The target is a bacterial pyrophosphatase: MIDLKELQKEVMRNKLEKGFNTTDTALEFCRAHEELSEAFSKHNKNHSGVAEEFADVMIFILGMCEKFGFDLEKELVRKIEINKQRKYKKEKSPEGKDVFIRIKTDEDP

The starting antibody Fv, with VH and VL each numbered sequentially, is: VH: QVQLQQSGAELMKPGASVKISCKSTGYSFRRYFMEWIKQRPGHGLEWIGEIFPGSGYINYNEKFKGKATFTADTSSNTAYMQLSSLTFEDSAVYYCARDLGDDPASGMAYWGQGTSVTVSS VL: DIVMTQSPSSLSASLGGRVTITCKASQDVVGPVGWYQHRPGKGPRLLIHYSDKLAPGIPSRFSGGGSGRDYSFNISNLEPEDIATYYCLQRSRPHTFGGGTKLEIK

A model of the two together, with the target as the first chain:
């Protein structure tokens, strides 16, 4: 059973124990971008290891969430529900392509 | 405006159960965590746990597992907390509270007026 | 669980004065600390979130700060409405409050 809150704590604990970067936030964002770019490169080349790179991206995100005091599990729960309730209408662009326009409501402005 | 209206005071006997309601108005009930807080006279505040009414996702403080049970009714915009097997230590004022809404970790900006539960023989 | 040791447990100060309340965490807290006001007969009120940011509608005479294990909260230009008990809150699960500080105005 995976618990994102526990994973946040474990990632930060490991960084502190090993003396990894816990203070340079810009570097952590850059590292996450690097891993995501590597995942994309592997996908385009039909190489294995895409899921491993996504895991590396998530580890950097978990570490930053713990540093900032964010509860990622709660934010995901909230955001997934919001996304489930969003309504869209389908329209045509001037080029004739389908585009989806969000319908705003009092409950989802 | 955001309002949380709690049910009235309860006088209970040991071993009974009580269900406290927290009716929400002025916001989208399904989209925010609801927190539950206990205040014993002279003992400050304790966090009991939280529920996300939109999905039914729940976190209990381990101390209150088996004591407190959360439910939510999205058709009436009402959250509930049931306290079971009441003892004298359950005598307290109980609050519901909602987070600010732009970040669940940011703070509990909106509070109910409190529900007093008194457990006596 | 992270224990928040709040000091002092009570204090008395003059109108127009300034007070400082502290919370010390039992472990390094990397996340935000909130500060709450609880006036008699009212529900609690959020004053400070993210350790140093004013909640909406809160006057700037309230302020907060700190990091790691050591957090502080200040009220300047004390007013009669500030008579209350004040609590810090850390938001790691389980969320834990400090023991409270009862403020009286003499």
């Amino acid at each position: 059973m995976i618990d994102l809150k526990e994973l946040q704590k474990e990632v930060m604990r490991n960084k502190l124990e090993k003396g990894f970067n816990t203070t340079d936030t810009a570097l952590e964002f850059c590292r996450a971008h690097e891993e995501l770019s590597e995942a994309f490169s592997k996908h385009n080349k039909n190489h294995s290891g895409v899921a491993e790179e996504f895991a590396d991206v998530m580890i950097f995100i978990l570490g930053m969430c713990e540093k900032f005091g964010f509860d990622l599990e709660k934010e995901l729960v909230r955001k997934i529900e919001i996304n489930k309730q969003r309504k869209y209408k389908k329209e045509k662009s001037p080029e004739g392509k389908d585009v989806f326009i969000r319908i705003k409501t009092d409950e989802d402005p | 405006q955001v309002q949380l209206q709690q049910s009235g005071a309860e006088l209970m006997k040991p071993g009974a159960s009580v269900k406290i309601s927290c009716k929400s108005t002025g916001y989208s009930f399904r989209r925010y965590f609801m927190e539950w807080i206990k205040q014993r006279p002279g003992h400050g505040l304790e966090w009991i746990g939280e529920i996300f009414p939109g999905s039914g996702y729940i976190n209990y403080n381990e101390k209150f597992k088996g004591k407190a049970t959360f439910t939510a009714d999205t058709s009436s915009n009402t959250a509930y907390m049931q306290l079971s097997s009441l003892t004298f230590e359950d005598s307290a004022v109980y609050y519901c509270a909602r987070d600010l809404g732009d970040d669940p970790a940011s703070g509990m900006a909106y509070w109910g007026q409190g529900t007093s539960v008194t457990v006596s023989s | 669980d992270i224990v928040m040791t709040q000091s002092p447990s009570s204090l008395s100060a003059s109108l127009g004065g300034r007070v400082t309340i502290t919370c010390k965490a039992s472990q390094d807290v990397v996340g935000p600390v909130g500060w709450y006001q609880h006036r008699p007969g009212k529900g609690p009120r959020l004053l400070i979130h993210y350790s140093d940011k004013l909640a909406p509608g809160i006057p700037s005479r309230f302020s907060g700060g700190g990091s790691g294990r050591d957090y502080s909260f200040n009220i300047s230009n004390l007013e009669p409405e500030d008579i209350a008990t004040y609590y810090c809150l850390q938001r790691s699960r389980p969320h834990t409050f400090g023991g409270g500080t009862k403020l009286e105005i003499k």

All structures and binding effects described here come from computation rather than experiment.

Is VH G101A predicted to leave the target bound more firmly than the starting design does?

Result: No, less firmly. Neither Gly101 nor Ala101 in CDR-H3 gives a reliable model of the complex, so contacts cannot explain the loss. The starting design remains the template, the best design so far, on which the next mutant is built.

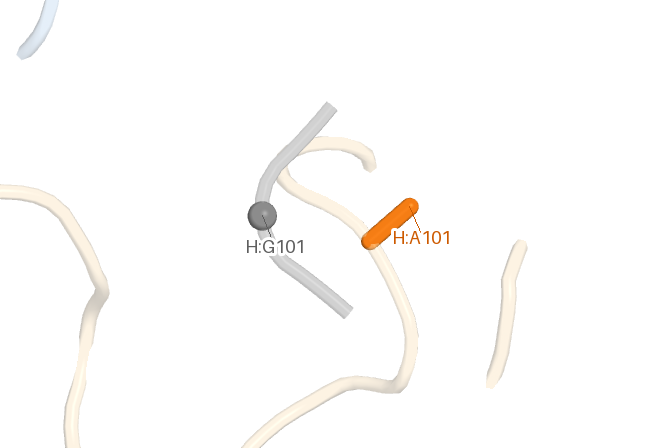
VH G101A, with the old side chain gray and the new one orange; target residues, blue in close-ups, are too distant to appear here. The close-ups each come from a single predicted structure, whose polar contacts are dashed; the text follows the consensus of the predictions, so the two can differ.

With VH R31G/VL V30G, is predicted binding tightened or loosened?

Result: Seemingly neither, and the template stays. Unlike the template, this mutant can be placed on the target. The backbone of VH Gly31, in CDR-H1, hydrogen-bonds to target Arg78 and Glu107, while VL Gly30, in CDR-L1, grazes target Glu66, Lys67 and Gly69. These contacts bring no clear advantage.

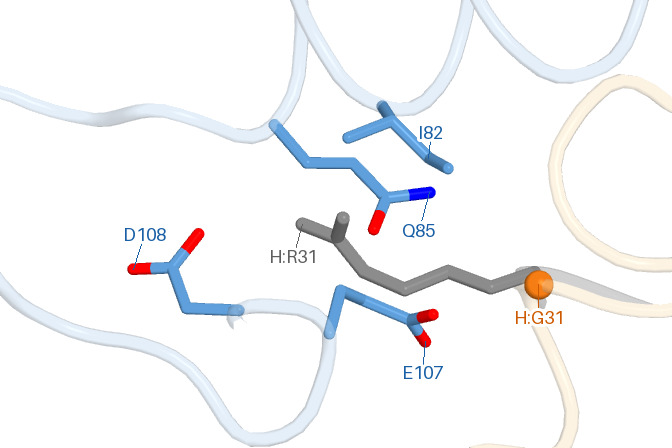
VH R31G beside target Ile82, Gln85, Glu107 and Asp108.

Does VH G54R/P104L raise, lower or preserve computed binding?

Result: It lowers it. CDR-H2 gains a long cationic side chain at position 54, and CDR-H3 loses a rigid proline at 104. Neither mutant nor template docks convincingly, so the cause is unclear. Both mutations are dropped.

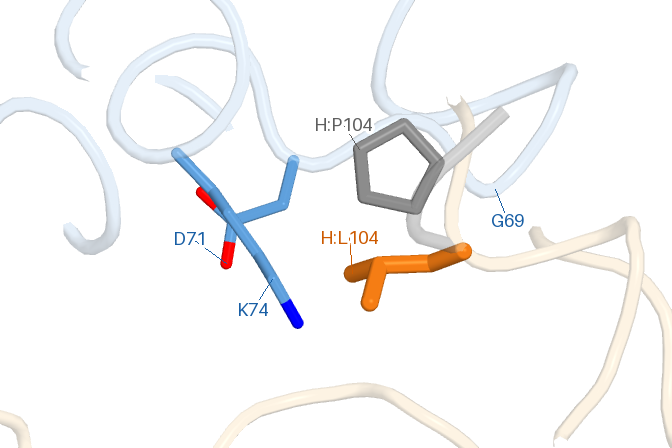
VH P104L near target Gly69, Asp71 and Lys74, with the old binder laid onto the new pose.

Is VH F33D/VL G31K expected to hold the target more firmly than the template does?

Result: No, less firmly. An aromatic ring in CDR-H1 becomes an acid, and a CDR-L1 glycine becomes a lysine. With no dependable placement before or after, the loss cannot be traced to a contact or to either mutation. The template is unchanged.

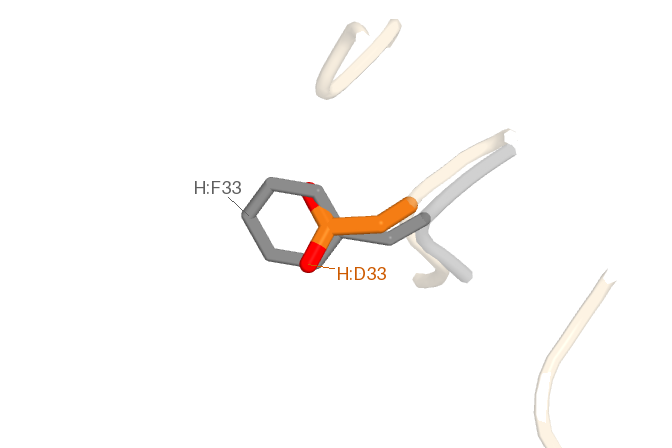
VH F33D, with the old binder laid onto the new pose and no target residue near enough to draw.

With VH R31T, is modelled binding tightened or loosened?

Result: Tightened, by the look of it. The complex, uncertain with Arg31, now takes a defined arrangement in which VH Thr31 packs against target Ile82. Threonine is short and carries a methyl group, which plausibly suits this nonpolar helix residue better than a long, charged arginine. This mutant becomes the template.

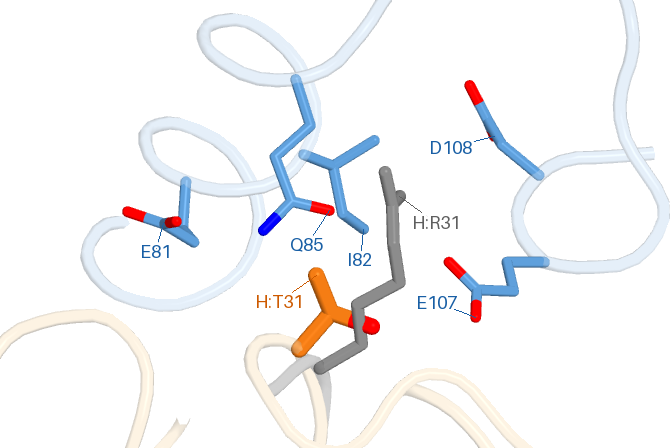
VH R31T with target Glu81, Ile82, Gln85, Glu107 and Asp108.

Does VH E50W/D102W raise, lower or preserve predicted binding?

Result: It lowers it sharply. In the template, VH Glu50 of CDR-H2 lies against target Lys74 and forms a salt bridge with it, while VH Asp102 of CDR-H3 just reaches target Arg78. With tryptophans at both sites, no credible complex emerges. Losing the salt bridge and adding bulk are likely causes, though the pair cannot be separated. Neither is kept.

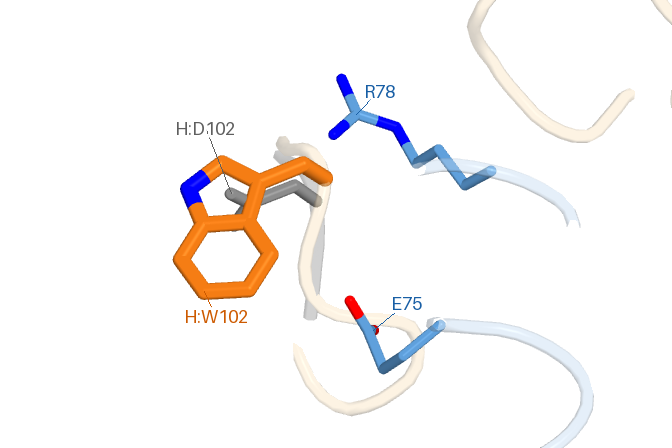
VH D102W near target Glu75 and Arg78, with the mutant laid onto the template's pose.

In the model, does VH F52L/A105H leave the target bound more firmly?

Result: Yes, more firmly. In CDR-H2, Leu52 keeps the packing that Phe52 has with target Val77 and Arg78, but gives up Glu81. In CDR-H3, Ala105 has no lasting contact, whereas His105 rests against target Gly69 and Phe70 and hydrogen-bonds to the Gly69 backbone. Histidine's reach into this loop may explain the gain, although leucine could contribute. Both mutations enter the template.

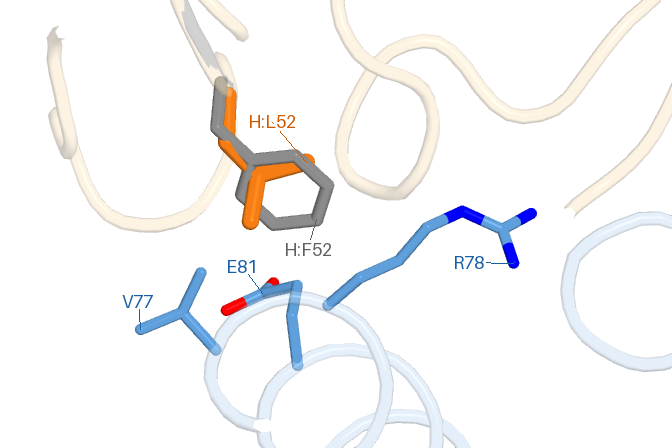
VH F52L against target Val77, Arg78 and Glu81.

With VH P104V, is computed binding tightened or loosened?

Result: Tightened, it appears. VH Pro104 brushes target Glu75, while Val104 makes no consistent contact. Nearby, the VH Gly101 backbone gains a hydrogen bond to target Arg78, and VH His105 loses its packing with target Phe70. Removing proline's backbone constraint may let CDR-H3 settle differently, but the contacts alone do not explain the gain. Val104 is carried forward.

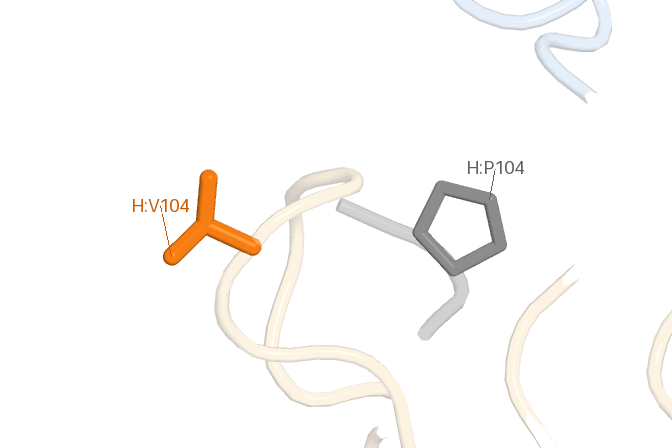
VH P104V, with the old binder laid onto the new pose and no target residue within drawing range.

Does VH Y57A raise, lower or preserve the expected affinity?

Result: It lowers it greatly. VH Tyr57, in CDR-H2, hydrogen-bonds to target Glu73 and packs against Glu73 and Val77; alanine scarcely reaches Val77. The hydrogen bond from VH Ser28 to the target Glu107 backbone also disappears, as does the packing of VL Val30 with target Gly69. Such scattered losses suggest that the tyrosine helps position the whole Fv. The template keeps it.

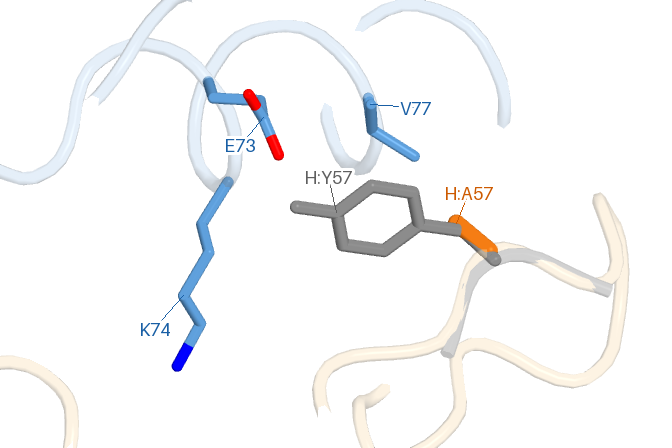
VH Y57A facing target Glu73, Lys74 and Val77.

Is VL V30G predicted to hold the target more firmly than the template does?

Result: Yes, more firmly. VL Val30 packs against target Gly69, whereas Gly30 only skims Lys67, Phe68 and Gly69. Elsewhere, VH Val104 now packs with target Lys74 and Glu75 and hydrogen-bonds to Glu75 through its backbone, although the bond from VH Gly101 to target Arg78 is lost. Less bulk in CDR-L1 may allow a better overall fit. The same mutation brings no net gain alongside VH R31G in the starting design, so context seems to matter. Here it joins the template.

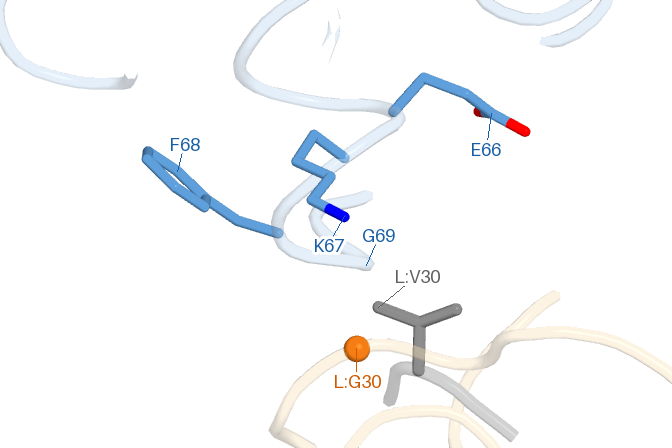
VL V30G beside target Glu66, Lys67, Phe68 and Gly69.

With VL G31S/K53R, is modelled binding tightened or loosened?

Result: Neither, it seems. VL Gly31 lightly touches target Phe68, and Ser31 forms a backbone-to-backbone hydrogen bond with it. At VL position 53, in CDR-L2, neither lysine nor arginine steadily engages the target. An added hydrogen bond need not improve a design, and the template stands.

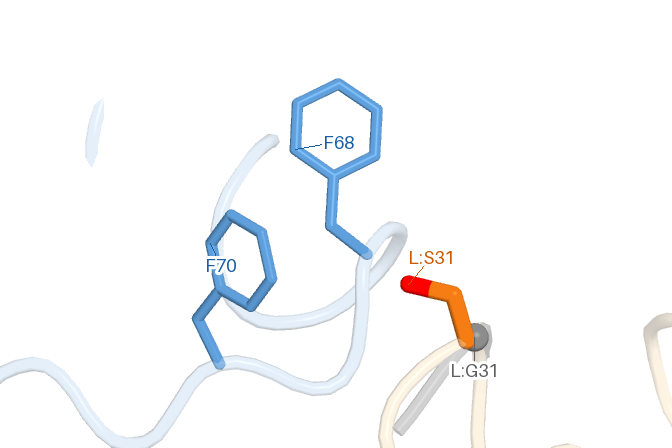
VL G31S next to target Phe68 and Phe70.

Does VH D102E raise, lower or preserve predicted binding?

Result: It roughly preserves it. Neither acid has a stable target contact here, and the charge is unchanged, which probably explains the tolerance. The VH Gly101 backbone regains its hydrogen bond to target Arg78 without evident benefit. Asp102 stays.

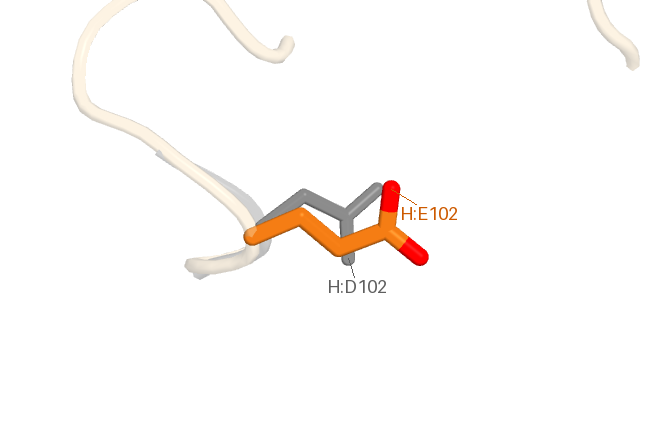
VH D102E, with no target residue close enough to show.

Is VH Y57H computed to leave the target bound more firmly than the template does?

Result: No, less firmly. VH His57 keeps tyrosine's hydrogen bond to target Glu73 and its packing with Glu73 and Val77. However, VH Val104 loses its packing with target Lys74 and its backbone bond to Glu75.

Other changes look helpful but do not compensate: VH Phe33 meets target Val77, VH Gly101 bonds to target Arg78, and VH Asp103 trades its closeness to the like-charged target Glu75 for packing with Phe70. The smaller ring may shift how the Fv sits. Tyr57 is retained.

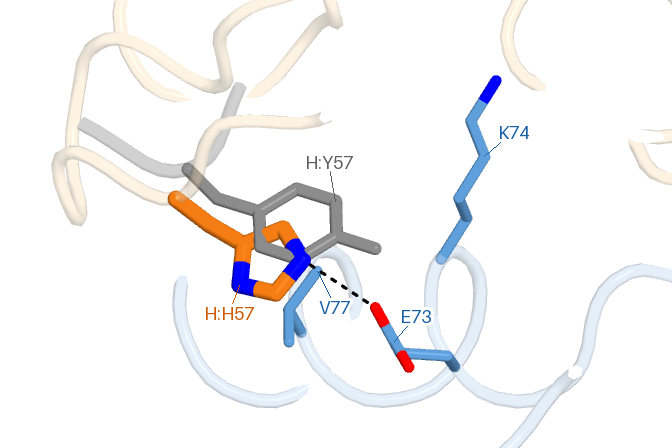
VH Y57H with target Glu73, Lys74 and Val77.

With VH H105A/VL G30V, is predicted binding tightened or loosened?

Result: Loosened, by the look of it. Both mutations restore starting residues. In the current template, VH His105 packs with target Phe70 and Asp71 and hydrogen-bonds to the Asp71 backbone; alanine merely grazes Glu75. VL Val30 loses glycine's light contacts with target Lys67, Phe68 and Gly69. The loss agrees with the earlier gains, but cannot be divided between the mutations. Neither is adopted.

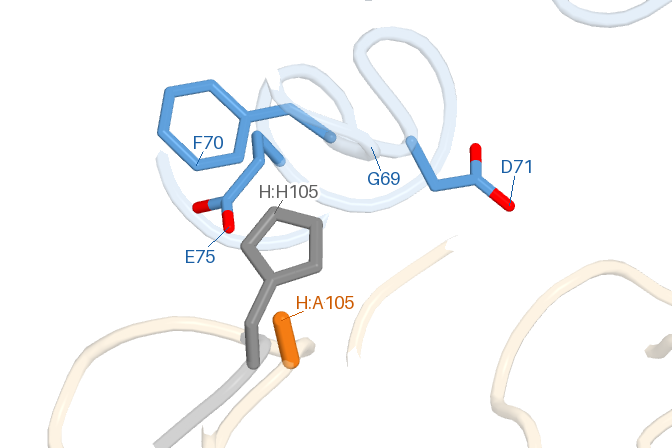
VH H105A near target Gly69, Phe70, Asp71 and Glu75.

Does VH V104A raise, lower or preserve modelled binding?

Result: It lowers it. Alanine keeps the backbone hydrogen bond to target Glu75 but loses valine's packing with Lys74, Glu75 and Arg78. This suggests that the branched side chain matters, probably by covering the nonpolar stems of these charged residues.

The surroundings also rearrange. VH His105 moves its hydrogen bond from the target Asp71 backbone to that of Gly69, and VL Gly30 gains a backbone bond to Gly69 as VL Pro32 loses its packing there. VH Gly101 bonds to target Arg78, and VH Asp103 is no longer close to target Glu75. Val104 stays in the template.

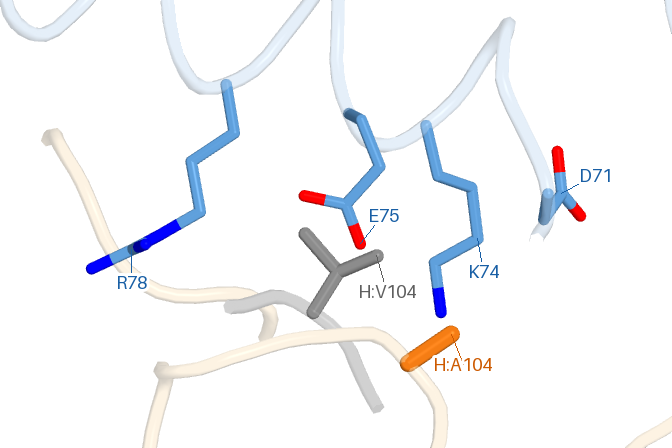
VH V104A among target Asp71, Lys74, Glu75 and Arg78.

Is VH G54K expected to hold the target more firmly than the template does?

Result: No, far less firmly. VH Gly54 just touches target Glu81, so lysine might seem to offer a salt bridge, yet the mutant cannot be placed reliably. The site may lack room, or CDR-H2 may need glycine's backbone freedom. Either would fit the earlier loss with VH G54R/P104L. The mutation is discarded.

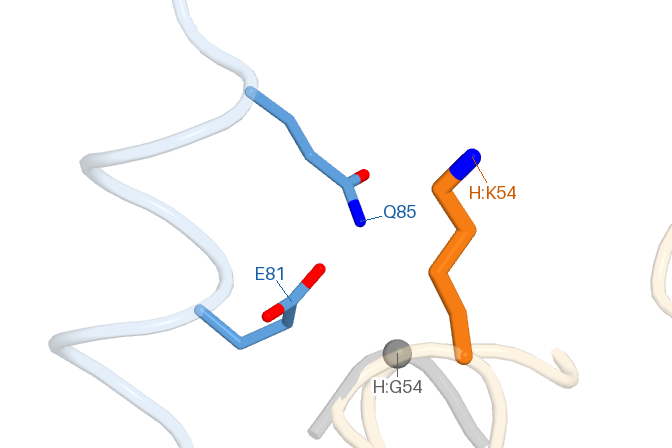
VH G54K near target Glu81 and Gln85.

With VH L52V/VL S92T, is computed binding tightened or loosened?

Result: Greatly loosened, it appears. In the template, VH Leu52 packs with target Val77 and Arg78, and VL Ser92 of CDR-L3 brushes target Lys5. The mutant has no trustworthy placement. Valine may be too short to reach the helix, or threonine may disturb its own loop; the two are not tested separately. The template is unchanged.

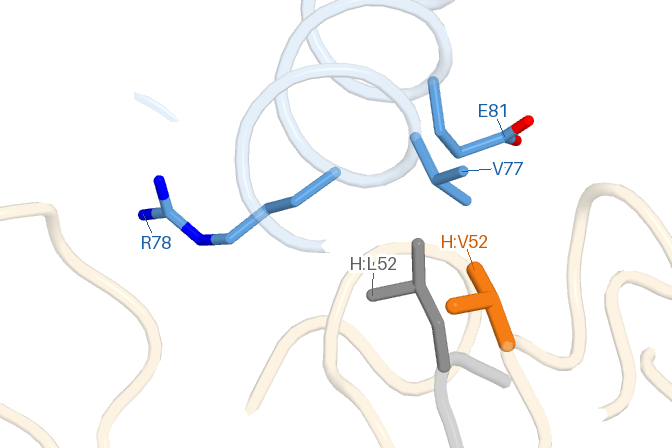
VH L52V with target Val77, Arg78 and Glu81.

The best design overall carries VH R31T/F52L/P104V/A105H and VL V30G. It is predicted to bind far better than the starting design, with moderate confidence in its modelled interface.

Its sequence is: VH: QVQLQQSGAELMKPGASVKISCKSTGYSFRTYFMEWIKQRPGHGLEWIGEILPGSGYINYNEKFKGKATFTADTSSNTAYMQLSSLTFEDSAVYYCARDLGDDVHSGMAYWGQGTSVTVSS VL: DIVMTQSPSSLSASLGGRVTITCKASQDVGGPVGWYQHRPGKGPRLLIHYSDKLAPGIPSRFSGGGSGRDYSFNISNLEPEDIATYYCLQRSRPHTFGGGTKLEIK

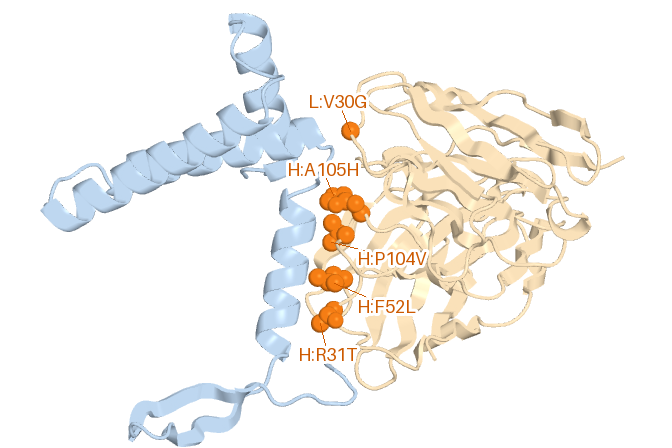
The whole final complex, with the target pale blue, the binder pale orange and the side chains that differ from the start as orange spheres.

The predictions favor a binder that packs along the target helix from Glu73 to Ile82 and reaches the neighboring loop from Gly69 to Asp71. On the helix, the clearest preferences are tyrosine at VH 57 for target Glu73 and Val77, valine at VH 104 for target Lys74, Glu75 and Arg78, and a compact threonine at VH 31 beside target Ile82. Paired mutations give less direct support to leucine at VH 52 and to an acid at VH 50 opposite target Lys74.

At the loop, the models favor histidine at VH 105, which can both pack and hydrogen-bond to the backbone, together with glycine at VL 30. Salt bridges from VH Arg30 to target Glu81, and from VL Arg93 to target Asp71 and Glu73, also appear, though no mutant tests them.

The predictions argue against long basic residues at VH 54, tryptophans at VH 50 and 102 together, the VH L52V/VL S92T pair, and smaller side chains at VH 57 or 104. An extra backbone hydrogen bond is not enough by itself, and does not make up for lost side-chain packing on the helix.